The target is an SCP2 domain-containing protein from Acidimicrobiia.

Target sequence: MTAARPPADMPVFPSDEWVDWLDAALSECRVDDSVGLVLEYHASDDDGSVFCWHVRIASGRVSAAVGRAGEAHGQPVLTLASDRDTAQAIAIEGESAQRAFAEGRLRFSGDPRLLLAARPAMEAIGAVLAGAD

Starting minibinder sequence: SKEEELVKSILDEILQKGKSDEGEFIFVVIMIIFENGAVETKEEVVEFAIELFDDDEIIEVLEGLIEMKEELSEETLEFLEYFLKVVKKNKQ

The predicted pose of the binder on its target:
């Protein structure tokens, strides 16, 4: 058992199936009911293509979906952008988004106060990705 | 501006040198506040930061960074000492 390995049933990243898996894995996660925001992730490749997904935090719940968030009906959006290798390290290898930012491999945009509100959800995502036992 | 460039260089240095998880988180948030243009000066950075974070937590982080003074530029040390002074005054 290694806490750093992805769960055995995790689909390959990046893929629509990986995002659906993440959504299911987050279904039991609970956060403060007052938090309402979207985390939008962009993973760019060398050819200019970008894989996008987003995490919605609302009503005490955390969910994930493929694509950009679009118009987030009154909810603010924090965008997290990186190259594909960095996104894979976070998604598969459990690297912290915080460290990736400190090293200049990840860029945040949007209202920075959202990071404080999002921190519990980001920690829950990280725990799912690091795998339980 | 010149001050914006100085503030960015100070925050970059802090992120490079800071080792604690909580200090890193605090200064990641501060850098994002600065990069989004919400603040432009050292004073504005500090004022926003003290509204967002717990005073005792900030004090612990700042005191730890100041202990590394031989690894820090004079501008960064001056900023950290200013930040600490403001936080301690605010706590009273």
């Amino acid at each position: 058992m290694t806490a750093a390995r992805p769960p055995a049933d995790m689909p390959v990243f990046p893929s629509d199936e990986w995002v659906d898996w993440l959504d299911a894995a987050l279904s039991e996660c609970r956060v403060d009911d007052s938090v309402g925001l979207v985390l939008e992730y962009h993973a760019s490749d060398d050819d200019g293509s970008v894989f996008c997904w987003h995490v919605r935090i609302a009503s005490g719940r955390v969910s994930a979906a493929v694509g950009r968030a679009g118009e987030a009906h009154g909810q603010p959006v924090l965008t997290l952008a990186s190259d594909r290798d960095t996104a894979q390290a976070i998604a598969i290898e459990g690297e912290s988004a915080q460290r990736a930012f400190a090293e200049g491999r990840l860029r945040f945009s949007g209202d920075p106060r959202l990071l404080l509100a999002a921190r519990p959800a980001m920690e829950a995502i990280g725990a799912v990705l690091a795998g339980a036992d | 501006s010149k001050e914006e460039e100085l503030v960015k260089s100070i925050l970059d240095e802090i992120l490079q040198k800071g080792k604690s998880d909580e200090g890193e988180f605090i200064f990641v948030v501060i850098m994002i506040i600065f990069e989004n243009g919400a603040v432009e000066t050292k004073e504005e950075v500090v004022e926003f930061a003290i509204e967002l974070f717990d005073d005792d937590e900030i004090i612990e982080v700042l005191e730890g960074l100041i202990e590394m003074k031989e690894e820090l530029s004079e501008e960064t040390l001056e900023f950290l000492e200013y930040f600490l002074k403001v936080v301690k005054k605010n706590k009273q």

All structures here are computed, and each effect comes from comparing predicted interfaces rather than from measurement.

The first step changes the binder's Phe25 to Gln, in helix 2, and gives a poorer predicted binder. In the starting design the phenyl ring lies against the target's Gln98, Leu116 and Arg119, whereas with glutamine the binder cannot be placed with confidence. A polar amide is probably a poor substitute for a ring that covers a leucine and the aliphatic stems of two long side chains. Phe25 stays.

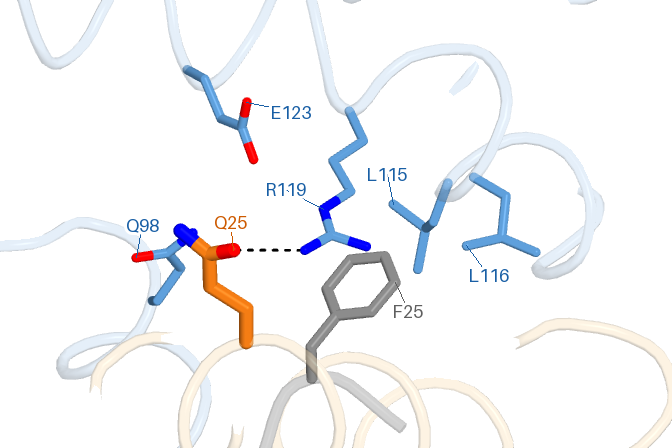
Binder Phe25 to Gln, with the old side chain in gray, the new one in orange, and target residues Gln98, Leu115, Leu116, Arg119 and Glu123 in blue. Throughout, dashed lines are the polar contacts of just the one model drawn; the text follows the consensus of the predictions, so the two can differ.

Two helix 2 edits come next, Glu24 to Leu and Ile32 to Val, and the modelled interaction gets stronger. Glu24 lies against the target's Gln98 and hydrogen bonds to it, while leucine only grazes that residue and Ala102. Valine at 32, one carbon smaller than isoleucine, keeps the same target partners: Phe101, Phe108 and Pro112. Elsewhere, the binder's Leu15, Val29 and Glu35 gain contacts with the target's Arg99, Leu116 and Phe101, respectively. That suggests a closer fit overall, though neither edit can be credited alone. Both are carried forward.

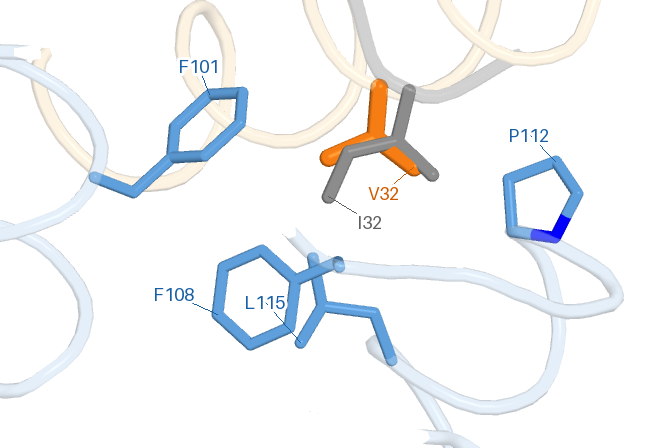
Binder Ile32 to Val, beside the target's Phe101, Phe108, Pro112 and Leu115.

On this background, changing the binder's Phe25 to Leu is expected to hurt. The ring here covers the target's Leu115, Leu116 and Arg119, and the leucine variant has no reliable bound arrangement. Since leucine falls short as well as glutamine, hydrophobicity alone seems insufficient, and the site probably needs the breadth of an aromatic ring. The edit is dropped.

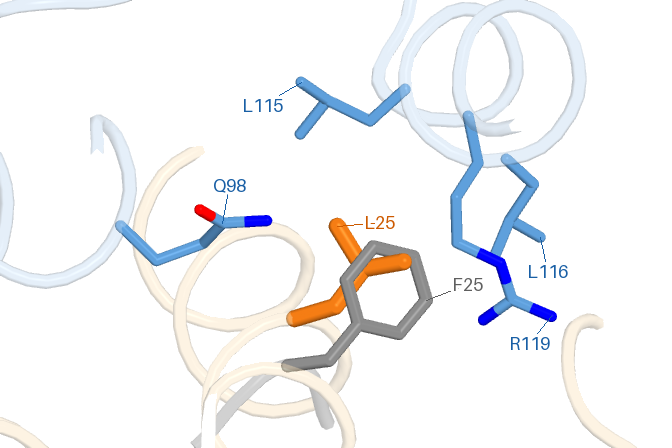
Binder Phe25 to Leu, with the target's Gln98, Leu115, Leu116 and Arg119.

Changing Ala38 to Glu, in the loop after the binder's helix 2, makes a far better predicted binder. Alanine has no consistent contact with the target. Glutamate reaches far enough to rest on the target's Pro112 and form a salt bridge with Arg113, although it also comes close to the like charge of Asp111. The added packing and charge pairing apparently outweigh that repulsion, and Glu38 joins the best design so far.

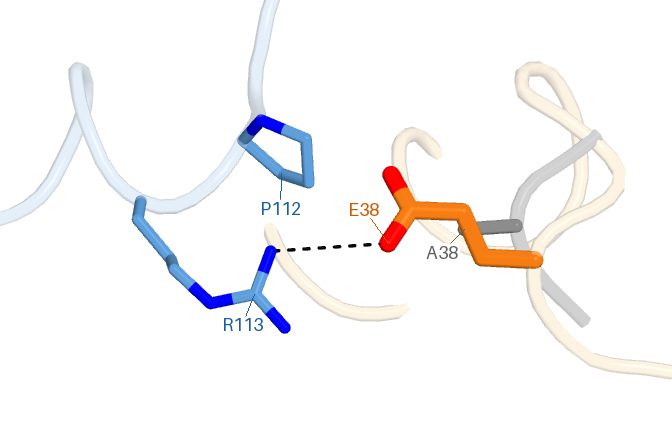
Binder Ala38 to Glu, next to the target's Pro112 and Arg113.

The next step pairs Phe25 to Trp with Met31 to Val in the binder's helix 2, and is predicted to be harmless, with no real gain. Tryptophan keeps the phenylalanine's contacts with the target's Gln98, Leu115 and Arg119, and trades Leu116 for Met122. Valine at 31 meets the target's Phe101 as methionine does. The binder's Leu11 also picks up Phe101, while its Glu35 loses that contact and its Val29 leaves the target's Leu116. The result fits an aromatic preference at 25, although the two edits could be offsetting each other. Neither is kept.

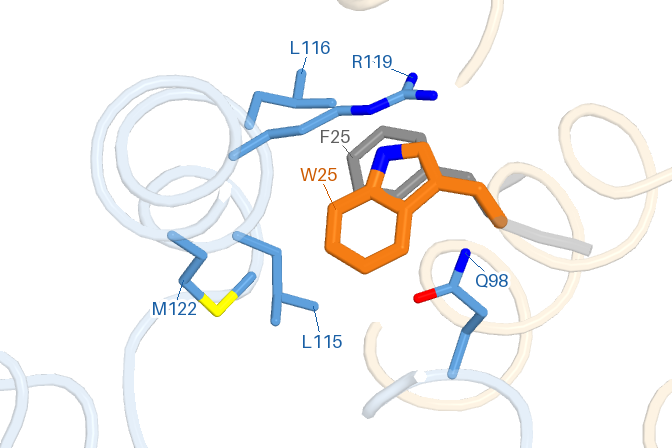
Binder Phe25 to Trp, among the target's Gln98, Leu115, Leu116, Arg119 and Met122.

In the binder's helix 1, Leu15 to Tyr weakens the modelled interaction. Leucine sits against the target's Arg99 and Ala102. Tyrosine keeps both and adds packing and a hydrogen bond to Glu103, while the target's Phe101 exchanges the binder's Glu35 for Leu11. These contacts look no poorer and do not explain the loss, a reminder that an extra hydrogen bond need not improve a design. Leu15 remains.

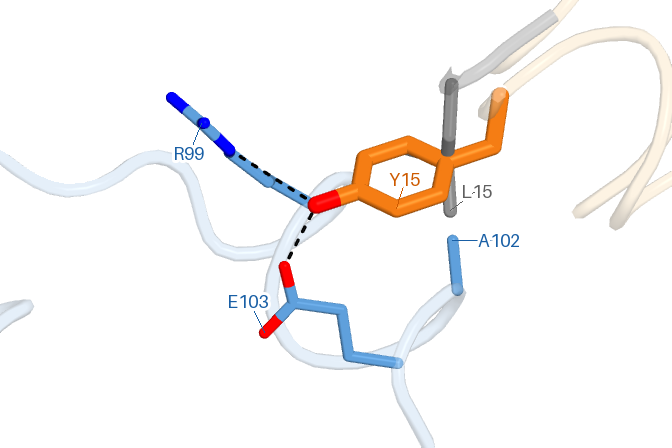
Binder Leu15 to Tyr, with the target's Arg99, Ala102 and Glu103.

Leu15 to Glu together with Glu35 to Lys, in the binder's helices 1 and 2, is predicted to be very harmful. Before the edits, Leu15 touches the target's Arg99 and Ala102, and Glu35 leans on the target's Phe101. Afterwards the binder's placement is too uncertain to read contacts from. A carboxylate at 15 would replace a nonpolar contact and lie near the target's Glu103, which may be unfavorable, but the charge reversal at 35 could matter just as much. Both edits are discarded.

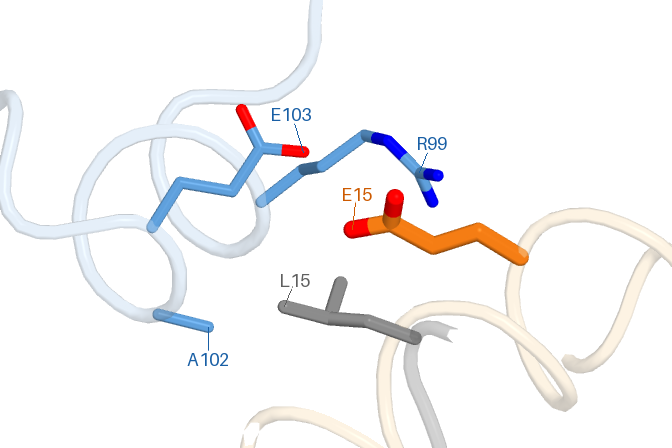
Binder Leu15 to Glu, with the variant laid onto the earlier design's pose beside the target's Arg99, Ala102 and Glu103.

With Asp21 to Leu, early in helix 2, the design becomes a much poorer predicted binder. The aspartate only brushes the target's Arg119, yet the leucine variant yields no convincing complex. So light a contact hardly accounts for the effect. Perhaps the negative charge attracts the arginine from a distance, or steadies the start of its own helix, as aspartates often do. The binder keeps Asp21.

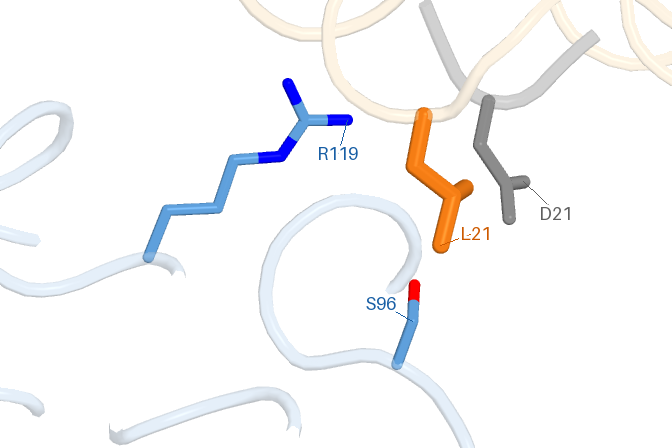
Binder Asp21 to Leu, with the variant overlaid on the earlier design's pose near the target's Ser96 and Arg119.

Another step combines Glu38 to Arg in the binder's loop with Phe48 to Tyr in its helix 3, and the modelled interaction gets much weaker. Both original residues engage the target's Arg113, the glutamate through its salt bridge and the phenylalanine through packing. The variant has no dependable docked position. Putting a positive charge opposite Arg113 is a plausible cause, even with the target's Asp111 nearby, but its effect cannot be separated from that of the new hydroxyl at 48. The best design so far is unchanged.

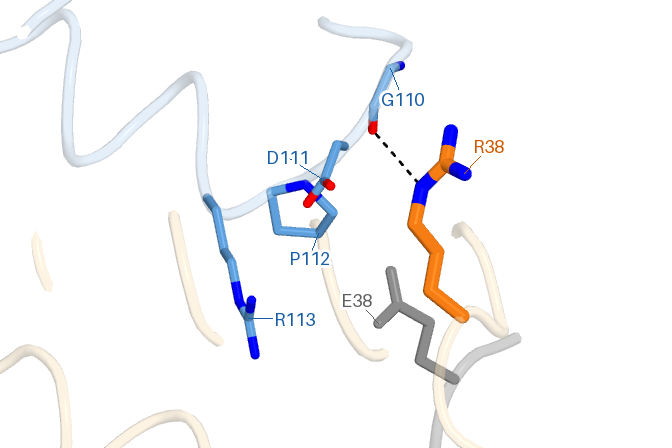
Binder Glu38 to Arg, alongside the target's Gly110, Asp111, Pro112 and Arg113.

Glu22 to Trp, in the binder's helix 2, is expected to hurt badly. Glutamate forms a salt bridge with the target's Arg119, and tryptophan merely lies against that arginine. The backbone of the binder's Gly18 gains a hydrogen bond to the target's Arg99, but the binder's Leu15, Val29 and Val32 lose their contacts with the target's Arg99, Leu116 and Leu115, respectively. It seems that the indole cannot replace the charge pair, and its bulk may disturb the seating of the helices. Glu22 is retained.

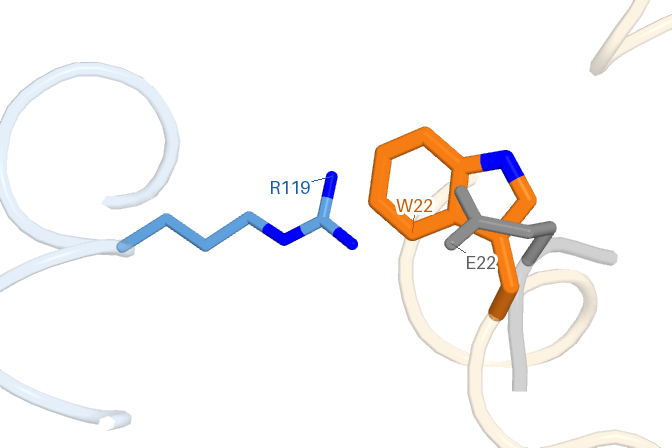
Binder Glu22 to Trp, beside the target's Arg119.

At the same binder position, Glu22 to Arg is predicted to be strongly harmful. The salt bridge to the target's Arg119 disappears and the binder docks differently, with Arg22 hydrogen bonding to the target backbone at Phe101 and Ala102. Repulsion between the two arginines may disfavor the original arrangement. Taken with the tryptophan result, this points to a need for negative charge at 22, and the glutamate stays.

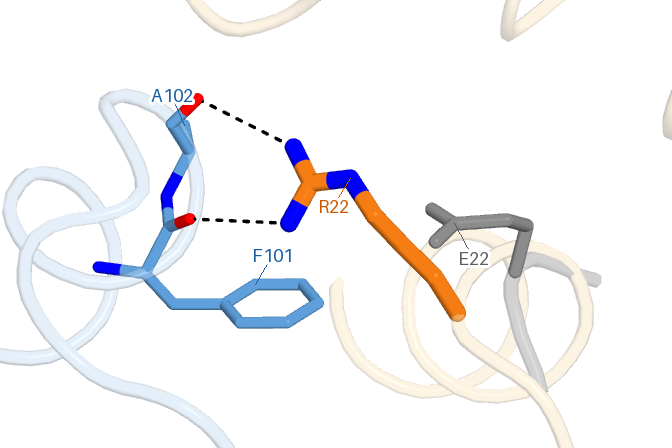
Binder Glu22 to Arg, with the old binder laid onto the new pose near the target's Phe101 and Ala102.

Back in the binder's helix 1, Leu15 to Val leaves the modelled interaction about the same. In place of leucine's packing against the target's Arg99 and Ala102, valine touches Glu103 and has a backbone hydrogen bond with Arg99. The binder's Lys8 gains a hydrogen bond to the target backbone at Ala102, while its Phe25 and Val32 lose the target's Gln98 and Leu115, respectively. The gains and losses appear to balance, and among the residues tried at 15, modest aliphatic ones fare best. With nothing gained, leucine is kept.

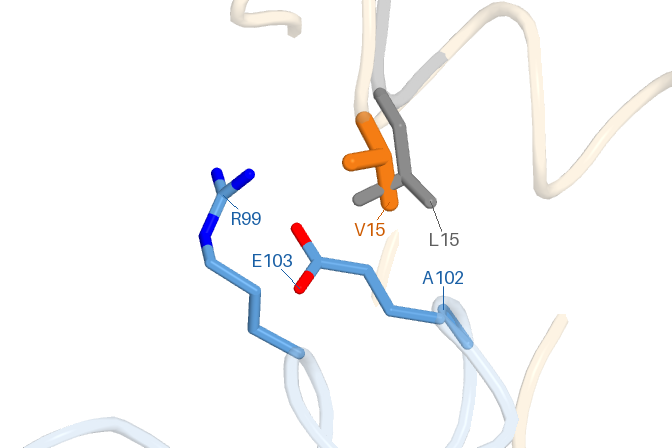
Binder Leu15 to Val, with the target's Arg99, Ala102 and Glu103.

One helical turn away, Leu11 to Val gives a far poorer predicted binder. Either side chain touches the target's Ala102, so the visible losses lie elsewhere: the binder's Phe25, Val29 and Glu35 come away from the target's Gln98, Leu116 and Phe101, respectively. Leu11 may help hold helix 1 against helix 2, a job for which the shorter, beta-branched valine, a weaker helix former, could be ill suited. The edit is not taken up.

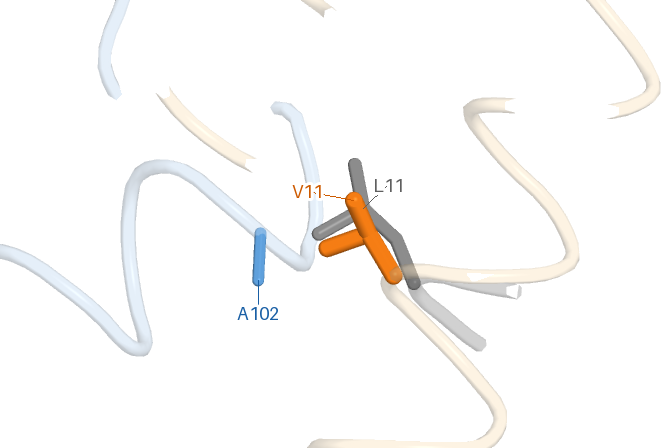
Binder Leu11 to Val, next to the target's Ala102.

Ile33 to Ala, in the binder's helix 2, is expected to help. Isoleucine presses against the target's Pro112, which alanine scarcely reaches. The binder's Phe48 now meets that proline instead of the target's Arg113, and the binder's Val32 loses the target's Leu115. One reading is that removing bulk lets the rigid proline settle between helices 2 and 3, and alanine's liking for helices may also contribute. This variant becomes the best design so far.

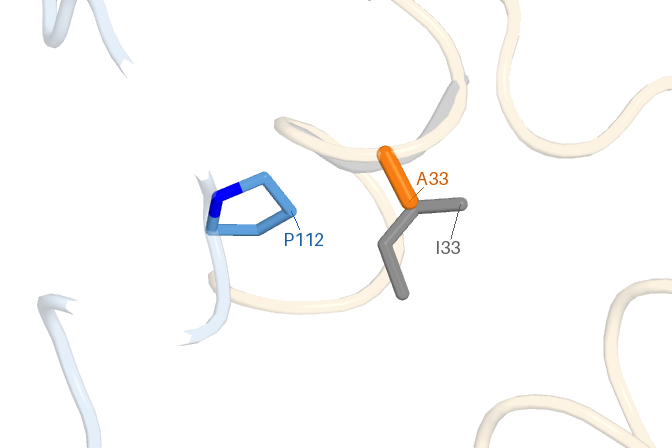
Binder Ile33 to Ala, beside the target's Pro112.

In the same helix, Met31 to Ala is predicted to make little difference. Alanine still contacts the target's Phe101, and the binder's Leu11 gains a contact with the target's Ala102. The long methionine side chain therefore looks dispensable, in keeping with the earlier variant that carries valine here. Met31 stays, as the change brings no advantage.

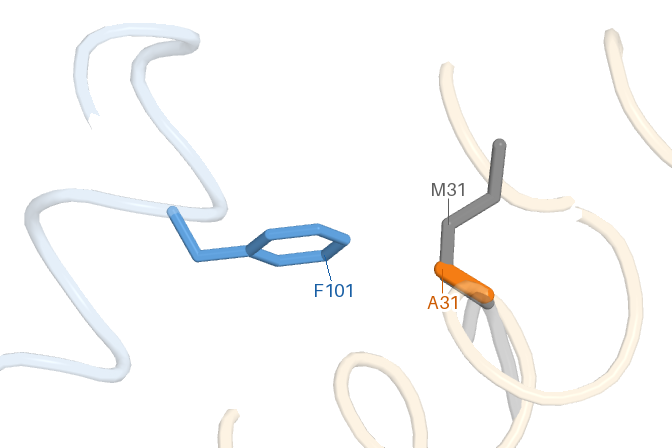
Binder Met31 to Ala, with the target's Phe101.

Changing the binder's Glu38 to Trp gives neither a better nor a poorer predicted binder. The salt bridge to the target's Arg113 goes, but so does the like charge beside Asp111, and the indole lies across Asp111, Pro112 and Arg113. The binder's Leu11, Val32 and Ala33 gain contacts, while its Leu24, Val28 and Val29 lose some. The salt bridge thus seems replaceable by broader packing, though length alone may not suffice, given the variant with arginine here. Glu38 is kept.

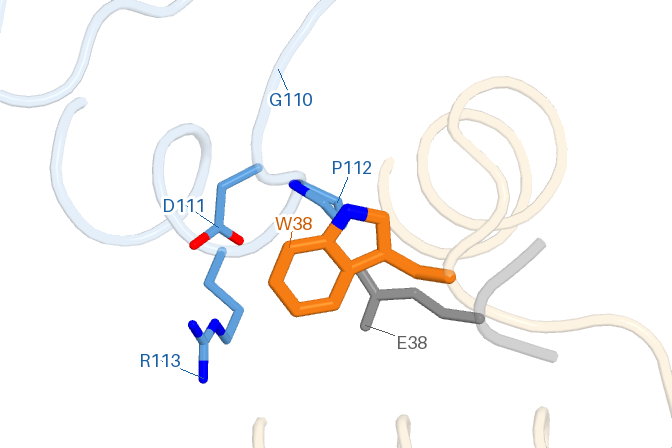
Binder Glu38 to Trp, alongside the target's Gly110, Asp111, Pro112 and Arg113.

The best design overall carries Glu24 to Leu, Ile32 to Val, Ile33 to Ala and Ala38 to Glu. It is a far better predicted binder than the start, and its interface is modelled with confidence.

Its sequence is: SKEEELVKSILDEILQKGKSDEGLFIFVVIMVAFENGEVETKEEVVEFAIELFDDDEIIEVLEGLIEMKEELSEETLEFLEYFLKVVKKNKQ

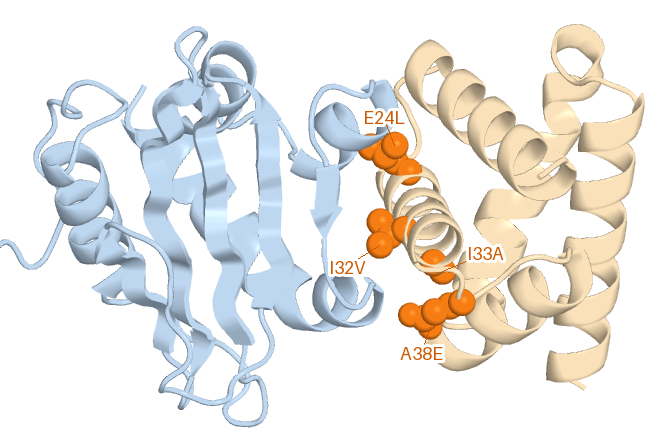
The whole final complex, with the target in pale blue, the binder in pale orange and the side chains that differ from the start as orange spheres.

Against this target, the predictions favor a binder whose helix 2 lays a nonpolar face across the target's Phe101, Phe108, Pro112, Leu115 and Leu116. That face does best with an aromatic ring at 25, where glutamine and leucine both fall short, and with a small residue at 33, next to the target's proline. Leu24 and Val32 are favored as a pair, and position 31 tolerates smaller side chains. The binder's Val28, Val29, Leu52 and Phe53 add packing, and its Asn36 hydrogen bonds to the target backbone at Gly110, but none of these is varied. Its Glu35 and Phe48 also touch the target, though neither is tested alone.

Around that core, the predictions favor acidic residues at binder positions 21 and 22, near the target's Arg119, and either glutamate or tryptophan at 38 to reach the target's Pro112 and Arg113. On helix 1 they prefer leucine at 11, and leucine or valine at 15. They argue against removing either acid near Arg119, shortening Leu11 to valine or placing tyrosine at 15. Positive charge facing the target's arginines also looks unfavorable, clearly so at binder position 22 and more tentatively at 38.